# Computed effects of substitutions in a 70-residue minibinder against a PIN domain-containing protein

The target is a PIN domain-containing protein from Campylobacterales; the sequence used may be one domain of it.

Target sequence: MKTIYLLDTNIISYLADPNSPYRDKIKKKLLSLSEDDIVSVSIITLYELSYGLNTFDGASENKYIFEDGLMFIREYLDIYSLDIAEVDIFGILKSEYKESTGIAKTAIKKKDLDFLILATAINHNAVLVSNDTIFSKIAQTSPNLKYENWTK

Starting binder sequence: KLSSVQNFGTYLNAVDMLPELKKIDDIDEVKKIIEEELDKTENEEAKEVLKKFFDRQLKYLEKVQKEKEQ

Predicted complex (target, then binder):
């Protein structure tokens, strides 16, 4: 059975850094996947990584590794653009999260990128791979979200 | 053709080589190590992933070495 894995920005960043304390664990999990499985990212992750690349100081060695990682993603991974089918998924899940947590309107607005990535994962029936606790919380109450934390 | 899992694995193995390669002051030795890694890689798509990665990293290392000699 083929599984789609959608890796969030933090997971990609850990893999791009050979000195990250999570890198070996995430790599081991990635290499344990079936060859038929699909590794993917949201277009939102590419926007975030592109901004991050342009905040590196000068000719830092990490900038060159990170730049090459972005080029690898563009050529070898599936990239999901935002889809009209995700609009209602986004609205419903964001509204449910606000209602259940009581989070302030201004605070939940800062999570919009997370909800966009989340809606993409659900639309593709993908496993969302992240270490962000918002997704573990949502997965407890939303059966449509498949979630794994590869840093543990 | 290789899957995204296989290509990503190849890429990540190349990234893992960087810390040790950076310890080598002699760029010709770095190039030799990279050529040996490419030669032992039988799959052409995997070799291409490695080639693209190492070509870019070598340009960085050569630039740093050239700036030190000034």
């Amino acid at each position: 059975m083929k599984t789609i894995y959608l890796l969030d920005t933090n997971i990609i960043s850990y893999l791009a850094d050979p000195n990250s304390p999570y890198r070996d664990k995430i790599k081991k999990k990635l290499l344990s996947l079936s060859e038929d499985d699909i590794v993917s990212v949201s277009i939102i992750t590419l926007y975030e990584l592109s901004y991050g690349l342009n905040t590196f100081d000068g000719a830092s060695e990490n900038k060159y590794i990170f730049e090459d990682g972005l080029m690898f993603i563009r050529e070898y991974l599936d990239i999901y653009s935002l889809d009209i089918a995700e609009v209602d998924i986004f609205g419903i899940l964001k509204s449910e999260y606000k209602e259940s947590t009581g989070i302030a309107k201004t605070a939940i607005k800062k999570k919009d990128l997370d909800f966009l990535i989340l809606a993409t994962a659900i639309n593709h029936n993908a496993v969302l791979v992240s270490n962000d606790t918002i997704f573990s919380k949502i997965a407890q109450t939303s059966p449509n979200l498949k979630y794994e934390n590869w840093t543990k | 053709k290789l899957s995204s899992v296989q290509n990503f694995g190849t890429y990540l193995n190349a990234v893992d080589m960087l810390p040790e390669l950076k310890k080598i002051d002699d760029i010709d030795e770095v190039k030799k190590i990279i050529e040996e890694e490419l030669d032992k890689t039988e799959n052409e798509e995997a070799k291409e992933v490695l080639k693209k990665f190492f070509d870019r990293q070598l340009k960085y290392l050569e630039k740093v070495q050239k700036e030190k000699e000034q």

Structures and effects on binding alike are computed from models of the interface; none is measured by experiment.

1. The variant K59P/Y60H is evaluated first, and it is predicted to bind more strongly than the starting design. It becomes the baseline. Both positions lie in the binder's helix 3. Lys59 has no steady contact with the target, and neither does Pro59. Tyr60 hydrogen-bonds through its side chain to the backbone of target Glu61 and rests against Glu61 and Tyr64; His60 keeps only the contact with Tyr64. Two contacts elsewhere also disappear, binder Tyr11 with Asp68 and binder Val49 with Phe72. The modelled interface therefore loses contacts while the prediction improves, and the contacts do not explain why. The two substitutions are not separated.

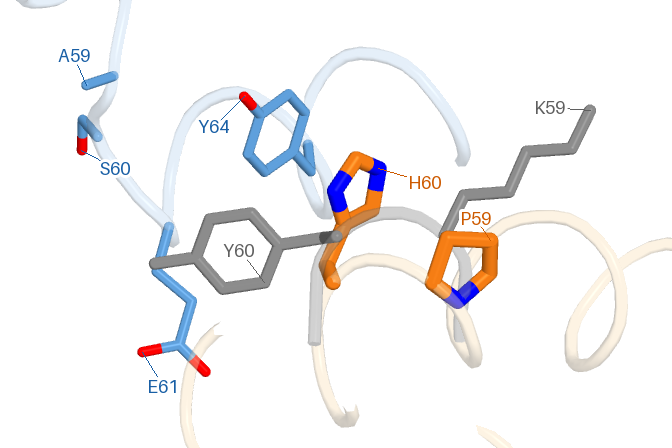
Close-up of K59P and Y60H with target residues Ala59, Ser60, Glu61 and Tyr64; the old side chains are gray, the new ones orange and the target's residues blue. Each close-up shows one of several predicted models, with close polar atoms joined by dashes; the discussion ignores those that don't recur across predictions.

2. Introduced into the baseline, V5I/K22A produces a predicted loss in binding to the target, and the baseline stands. Both positions are in helix 1. Val5 touches target Leu33 and Asp37; Ile5 keeps Leu33 and exchanges Asp37 for Val39, an apolar neighbor. Lys22 forms a salt bridge with target Glu61, whereas Ala22 reaches nothing steadily. Binder Ser3 also loses its hydrogen bond to the backbone of Glu35. Removing a positive charge that faces an acid is a likely contributor, though the pair does not isolate it.

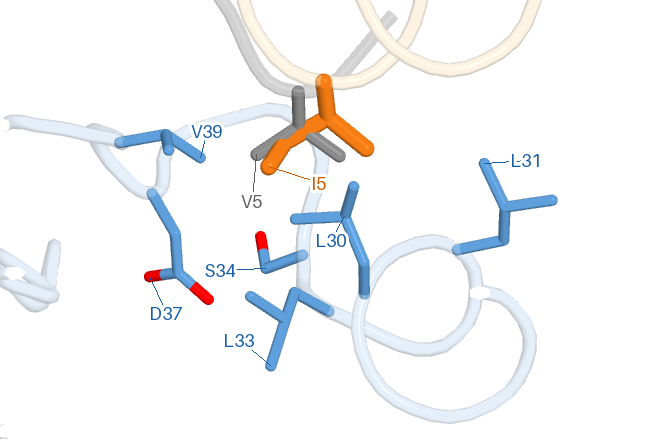
Close-up of V5I with target residues Leu30, Leu31, Leu33, Ser34, Asp37 and Val39.

3. With Q6E/Y11F/L18W made in the baseline, predicted binding stays about where it was, and the substitutions are not carried forward. All three sit in helix 1. Gln6 hydrogen-bonds to target Glu35; Glu6 instead places a like charge near it. Tyr11 hydrogen-bonds to Asp68 and to the backbone of Gly69 and lies on Phe72, while Phe11 gives up both hydrogen bonds and lies against all three residues. Trp18 covers Ile65, as Leu18 does. New contacts appear from binder Val15 to Ile65, Val49 to Phe72 and Gln57 to Tyr64. Repulsion at position 6 may offset gains elsewhere, but the variant cannot show this.

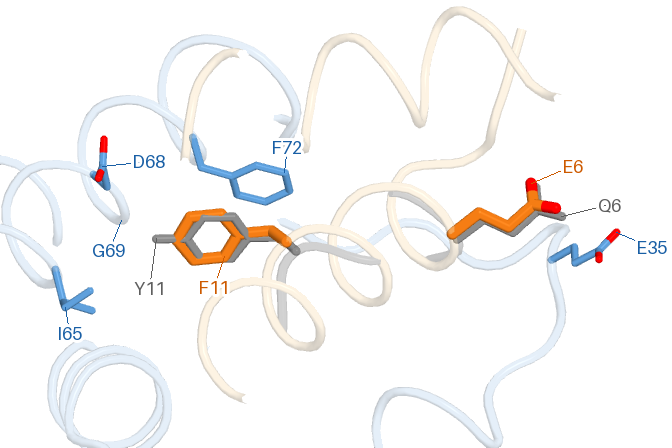
Close-up of Q6E and Y11F with target residues Glu35, Ile65, Asp68, Gly69 and Phe72.

4. Grafting Y11F/A14V/K22R onto the baseline is predicted to improve its grip on the target, and this variant becomes the new baseline. Again all the changes are in helix 1. Phe11 makes the same exchange as in the previous variant, trading two hydrogen bonds for contact with Asp68, Gly69 and Phe72. Neither Ala14 nor Val14 has a steady target contact. Arg22 stays against Glu61, although the salt bridge made by Lys22 is no longer seen. Binder Ser3 now meets Glu35, Val15 meets Ile65 and Phe53 meets Met71. An aromatic ring without a hydroxyl plausibly suits the contact with Phe72, but the gain belongs to the three substitutions together.

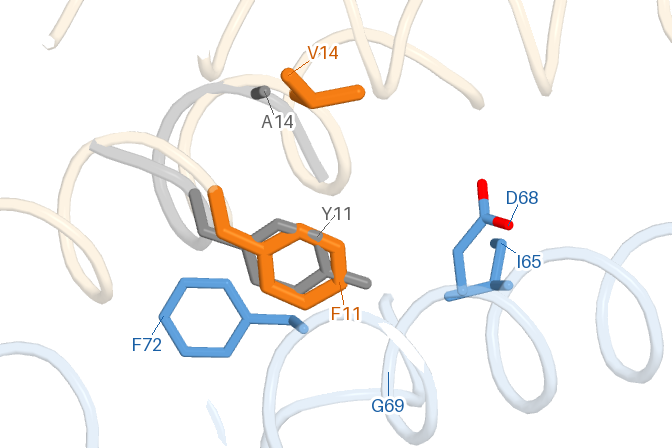
Close-up of Y11F and A14V with target residues Ile65, Asp68, Gly69 and Phe72.

5. In simulations of the complex with the target, the F8L/R22Y variant is predicted to bind less favorably than the baseline, which is kept. Phe8, in helix 1, sits among target Ile12, Leu15, Leu30, Val39, Phe72 and Leu77. Leu8 retains four of these and loses Ile12 and Leu77. Tyr22 keeps Glu61 and adds Tyr64, but without the positive charge of Arg22. Binder Arg56 gains a salt bridge with Glu75, and Gln57 gains contacts with Tyr64 and Asp68; Ser3 loses Glu35 and Phe53 loses Met71. The smaller side chain at position 8 probably fills the apolar pocket less well, though R22Y may also contribute.

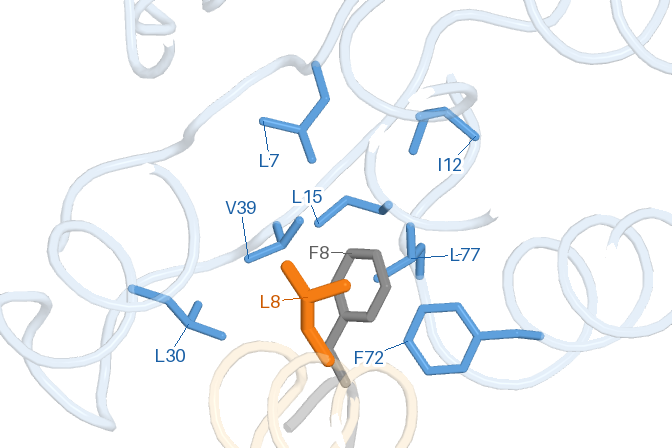
Close-up of F8L with target residues Leu7, Ile12, Leu15, Leu30, Val39, Phe72 and Leu77.

6. The variant Q6N/K52Q is evaluated and predicted to bind far more weakly than the baseline, which stands. In helix 1, Gln6 hydrogen-bonds to target Glu35; the shorter Asn6 still touches Glu35 but does not make that bond. In helix 3, Lys52 forms a salt bridge with Glu75, which neutral Gln52 replaces with a hydrogen bond to Tyr76. Neighboring Phe53 loses its contacts with Met71 and Tyr76. Loss of the charge pair at position 52 is a reasonable partial explanation, but position 6 changes at the same time.

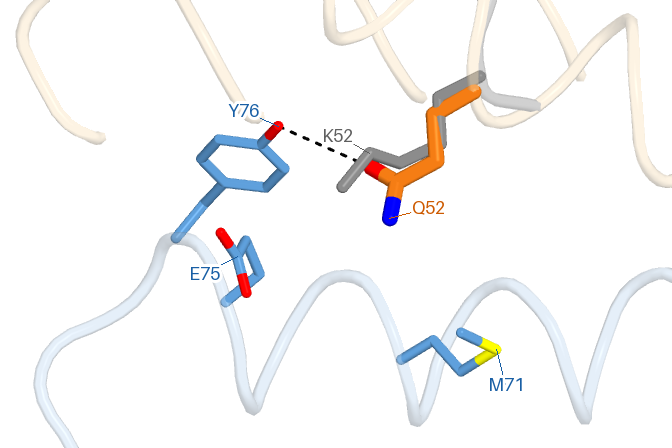
Close-up of K52Q with target residues Met71, Glu75 and Tyr76.

7. Introduced into the baseline, F8A/F53L produces a large predicted loss in binding to the target, and the baseline is retained. Of the six target residues around Phe8, Ala8 reaches only Leu30. In helix 3, Phe53 lies across Asp68, Met71, Phe72 and Tyr76, whereas Leu53 keeps Met71 alone. Binder Asn7 gains a hydrogen bond to the backbone of Tyr76 and Phe11 gains Ala16, while Ser3 and Gln6 lose their contacts with Glu35 and Phe11 loses Asp68. The likely reason is the removal of two aromatic rings from apolar surroundings, with the share of each unresolved.

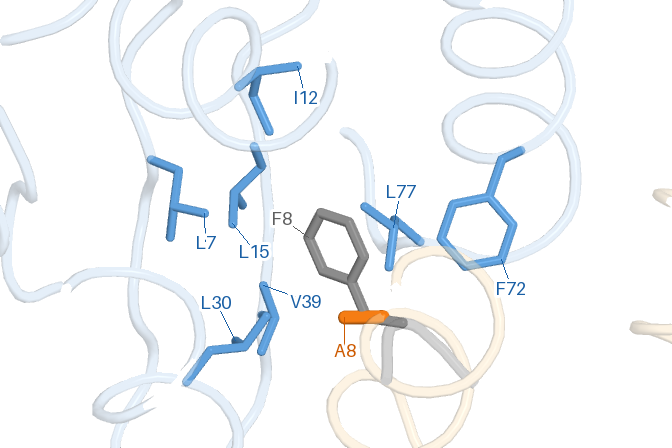
Close-up of F8A with target residues Leu7, Ile12, Leu15, Leu30, Val39, Phe72 and Leu77.

8. If F8V/H60F is made in the baseline, predicted binding to the target goes down by a wide margin, so the variant is set aside. Val8 keeps Leu30 and Phe72 and adds Tyr76, but loses Ile12, Leu15, Val39 and Leu77. At position 60 in helix 3, His and Phe both rest on target Tyr64. Binder Val15 also loses Ile65. Since the contact at position 60 is preserved, the small side chain at position 8 is the more likely source of the loss, although H60F is not tested alone.

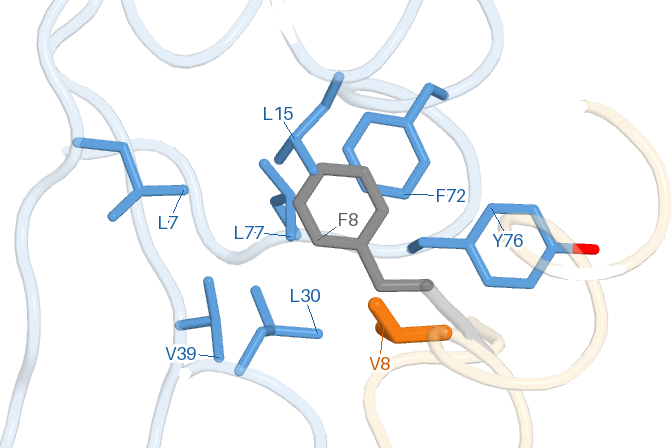
Close-up of F8V with target residues Leu7, Leu15, Leu30, Val39, Phe72, Tyr76 and Leu77.

9. Grafting S4N/V15A onto the baseline is predicted to loosen its grip on the target greatly, and the baseline remains in place. Both residues are in helix 1. Ser4 hydrogen-bonds to the backbone of target Val39; Asn4 preserves this bond and adds contacts with Ile38, Val39 and Leu77. Val15 touches Pro18, Arg23 and Ile65, but Ala15 retains only a marginal contact with Arg23. Binder Lys52 gains contact with Glu75 and Gln57 with Asp68, while Phe53 loses Met71, Phe72 and Tyr76. Reduced apolar bulk at position 15 may contribute; the contacts do not reveal a penalty for Asn4.

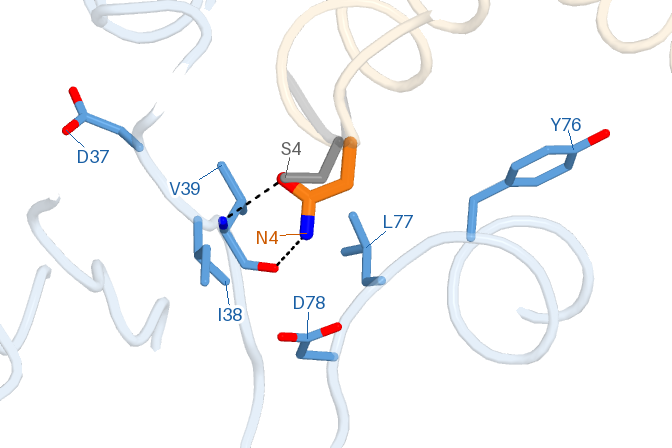
Close-up of S4N with target residues Asp37, Ile38, Val39, Tyr76, Leu77 and Asp78.

10. In simulations of the complex with the target, the V15T/D16W variant is predicted to bind far less favorably than the baseline, which is unchanged. In helix 1, Thr15 gives up Pro18, Arg23 and Ile65 and touches only Ala16 of the target. Asp16 forms salt bridges with target Arg23 and Lys27; Trp16 still lies against both and hydrogen-bonds to the backbone of Leu15, but has no charge to pair with them. Binder Phe8 gains Leu7, while contacts from Ser3 to Glu35 and Leu12 to Lys27 are lost, as is the hydrogen bond from Gln57 to the backbone of Tyr64. Losing the acid opposite two basic residues is a likely part of the cause, alongside the change at position 15.

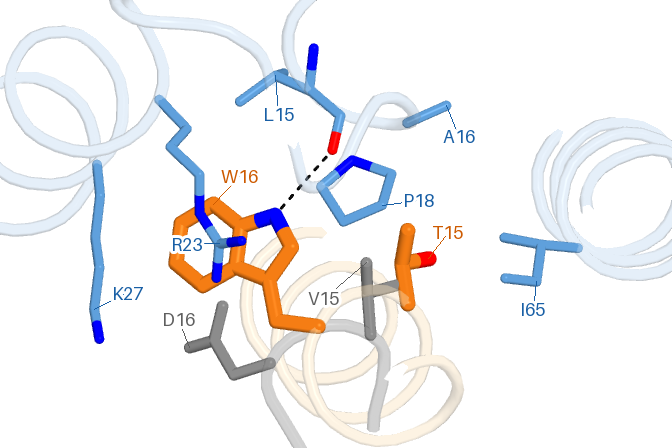
Close-up of V15T and D16W with target residues Leu15, Ala16, Pro18, Arg23, Lys27 and Ile65.

11. The variant N7M/V49I is evaluated and predicted to bind more strongly than the baseline, which it replaces. Position 7 is in helix 1 and position 49 in helix 3. Asn7 and Met7 both touch target Phe72 and Tyr76; Val49 and Ile49 both touch Tyr76. The partners are thus the same before and after. A plausible reason is that larger apolar side chains suit these aromatic neighbors better, especially where Met replaces a polar Asn, but the two effects are not separated.

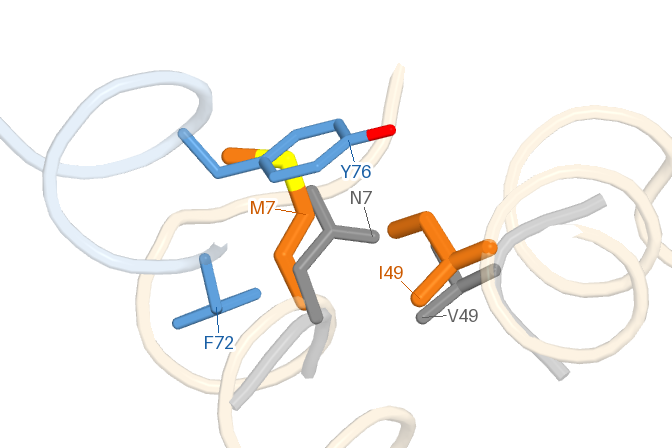
Close-up of N7M and V49I with target residues Phe72 and Tyr76.

12. Introduced into the baseline, N13L/K32R produces almost no net change in predicted binding to the target, and it is not carried forward. Asn13, in helix 1, has only a marginal contact with target Lys27, and Leu13 has no steady one. Position 32, in helix 2, is away from the target with either Lys or Arg. With so little contact at stake, a small effect is unsurprising.

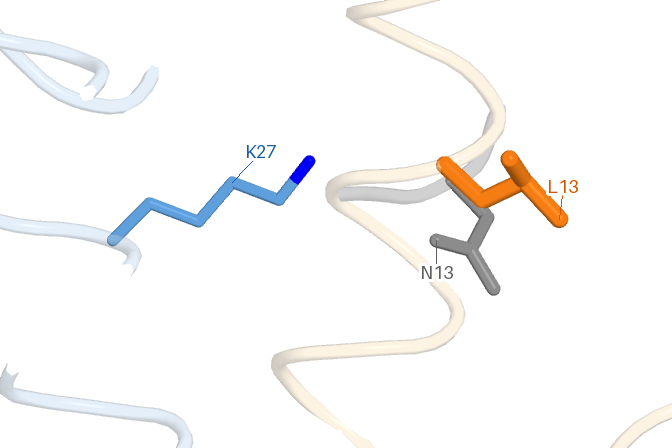
Close-up of N13L with target residue Lys27.

13. If Q6R/F11K/R22N is made in the baseline, predicted binding to the target goes down sharply, and the baseline holds. All three positions are in helix 1, and each new side chain finds a polar partner. Arg6 forms a salt bridge with target Glu35, which Gln6 only grazes; Lys11 forms one with Asp68; Asn22 hydrogen-bonds to Glu61. Lys11 keeps Phe72 but loses Gly69. Binder Val5 gains Asp37 and Ile49 gains Phe72, while Val15 loses Ile65 and Phe53 loses Met71 and Phe72. Replacing an aromatic ring with a charged chain beside Phe72 may cost more than the new salt bridges return, but three changes are combined.

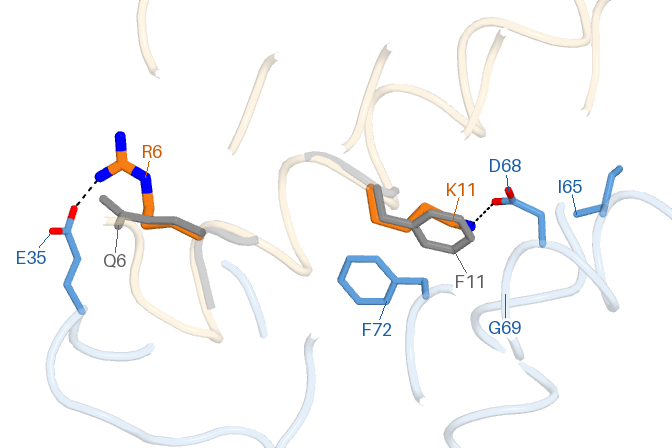
Close-up of Q6R and F11K with target residues Glu35, Ile65, Asp68, Gly69 and Phe72.

14. Grafting F8A/F53L onto the current baseline, a pair already tried in an earlier one, is predicted to loosen its grip on the target greatly. The baseline stays. Ala8 again reaches only Leu30 of the six residues around Phe8. Leu53 now keeps Asp68 rather than Met71, losing Met71, Phe72 and Tyr76. Binder Val5 gains Asp37. The result repeats with Met7 and Ile49 present, consistent with a need for aromatic bulk at one or both positions.

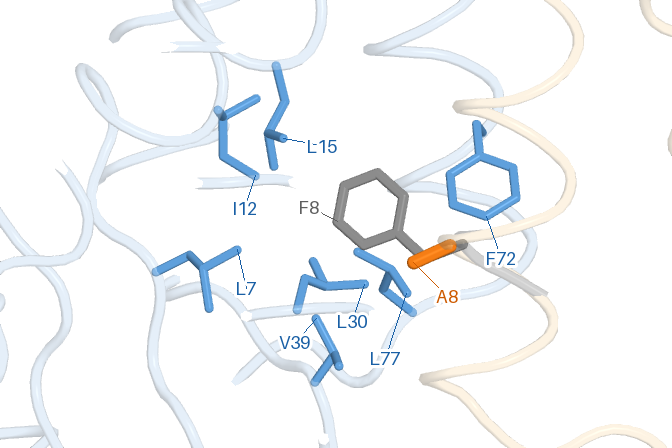
Close-up of F8A in the current baseline with target residues Leu7, Ile12, Leu15, Leu30, Val39, Phe72 and Leu77.

15. In simulations of the complex with the target, the V5L/I49V variant is predicted to bind less favorably than the baseline, which is kept. Leu5, in helix 1, retains Val5's contact with target Leu33 and adds Leu30. In helix 3, Val49 touches Tyr76 just as Ile49 does. Binder Ser3 loses Glu35. The listed contacts hardly account for the loss, and neither substitution can be singled out.

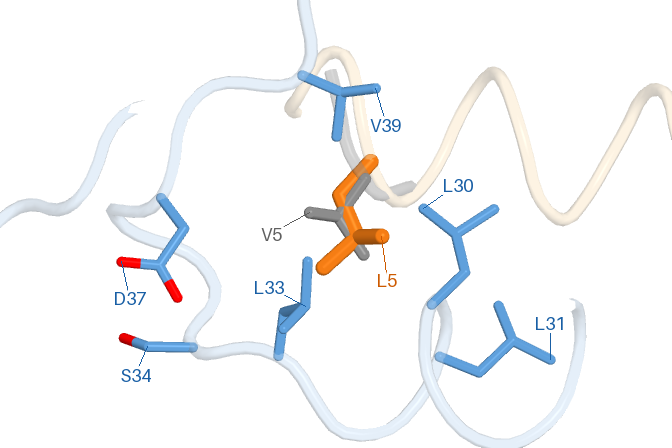
Close-up of V5L with target residues Leu30, Leu31, Leu33, Ser34, Asp37 and Val39.

16. The variant F11R/Q57N is evaluated and predicted to bind far more weakly than the baseline, which stands. In helix 1, Arg11 forms a salt bridge with target Asp68, hydrogen-bonds to the backbone of Ile65 and still touches Phe72, but loses Gly69. In helix 3, Gln57 hydrogen-bonds to Asp68 and to the backbone of Tyr64; the shorter Asn57 only touches Tyr64. Val5 gains Asp37, Arg22 a hydrogen bond to the backbone of Glu61, and Ile49 Phe72. Met7 loses Phe72, Val15 loses Ile65 and Phe53 loses Met71. The loss fits both a charge replacing the ring at position 11 and the missing hydrogen bonds at position 57.

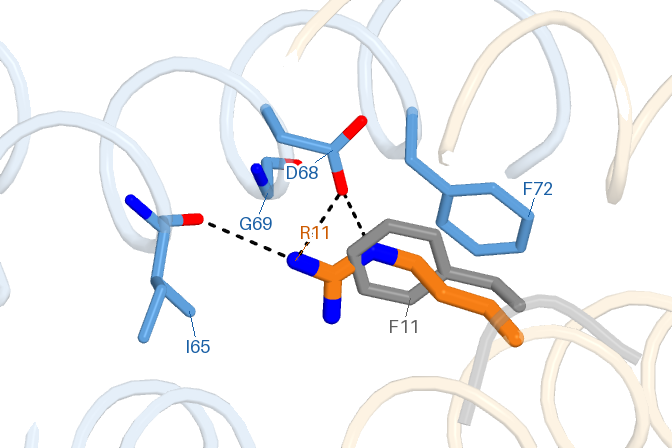
Close-up of F11R with target residues Ile65, Asp68, Gly69 and Phe72.

17. Introduced into the baseline, N13D/K52W produces a large predicted loss in binding to the target, and the baseline is retained. Asp13, in helix 1, gains a salt bridge with target Lys27. In helix 3, Trp52 lies against Met71 but cannot replace the salt bridge between Lys52 and Glu75. Binder Phe11 loses Asp68, and Phe53 loses Met71 and Tyr76. Removal of the positive charge at position 52 is a likely contributor, as it may be in K52Q, though neither variant isolates it.

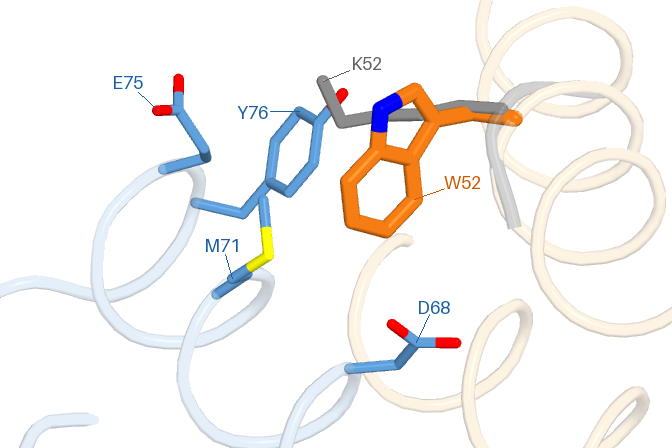
Close-up of K52W with target residues Asp68, Met71, Glu75 and Tyr76.

18. If M7L/I49V is made in the baseline, predicted binding to the target stays about level, and the baseline is left as it is. In helix 1, Leu7 touches target Phe72 and Tyr76, as Met7 does. In helix 3, Val49 keeps Ile49's contact with Tyr76. Each change swaps one apolar side chain for another of broadly similar character, which fits the small effect.

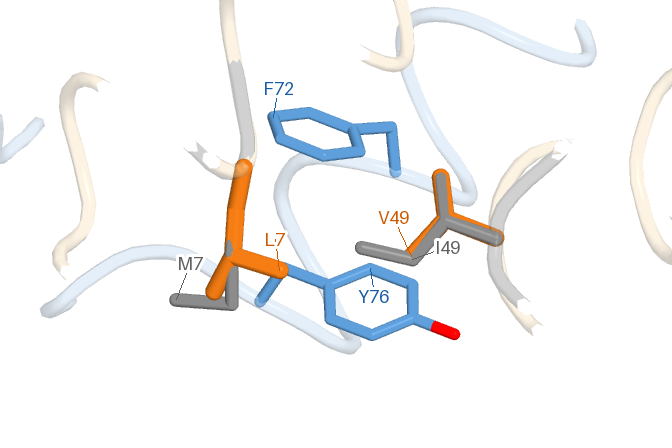
Close-up of M7L and I49V with target residues Phe72 and Tyr76.

The overall best design is the baseline set by N7M/V49I, which also carries K59P/Y60H and Y11F/A14V/K22R. It is predicted to bind far more strongly than the starting design.

Final binder sequence: KLSSVQMFGTFLNVVDMLPELRKIDDIDEVKKIIEEELDKTENEEAKEILKKFFDRQLPHLEKVQKEKEQ

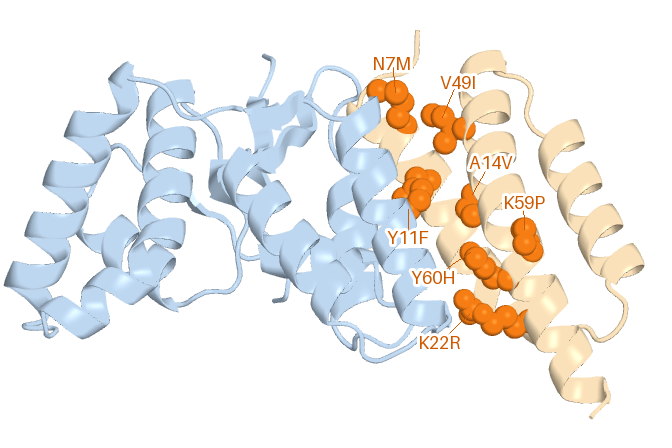
The whole final complex, with the target in pale blue, the binder in pale orange and the side chains that differ from the start as orange spheres.

## What this target wants from a binder

The predictions favor a two-helix contact surface with an apolar, largely aromatic core and charged residues around it. In helix 1, position 8 calls for Phe, which fills the pocket formed by target Ile12, Leu15, Leu30, Val39, Phe72 and Leu77; Leu, Val and Ala all occur in weaker variants. Position 7 favors an apolar chain such as Met, with Leu apparently close, against Phe72 and Tyr76. Position 11 suits an aromatic ring, and both variants that place a positive charge there lose heavily despite new salt bridges with Asp68. Val15 is best kept, since Ala and Thr both accompany large losses.

In helix 3, Phe53 spans Asp68, Met71, Phe72 and Tyr76, and its replacement by Leu is unfavorable in both pairs with F8A. Position 49 accepts Ile or Val beside Tyr76.

Charge matters at the rim. Asp16 faces target Arg23 and Lys27, Lys52 faces Glu75, and Arg56, never varied, faces Asp68. Lys or Arg at position 22 suits Glu61 better than the Ala, Tyr or Asn variants suggest, though each of those comes with other changes. Gln57 is worth keeping for its hydrogen bonds.

The main things to avoid are shrinking the aromatic core, placing charge at position 11 and removing the charges that face the target's own. A new polar contact does not by itself offset such losses. Most substitutions are tested in combination, so these preferences remain provisional, and the benefit of K59P/Y60H remains unexplained by contacts.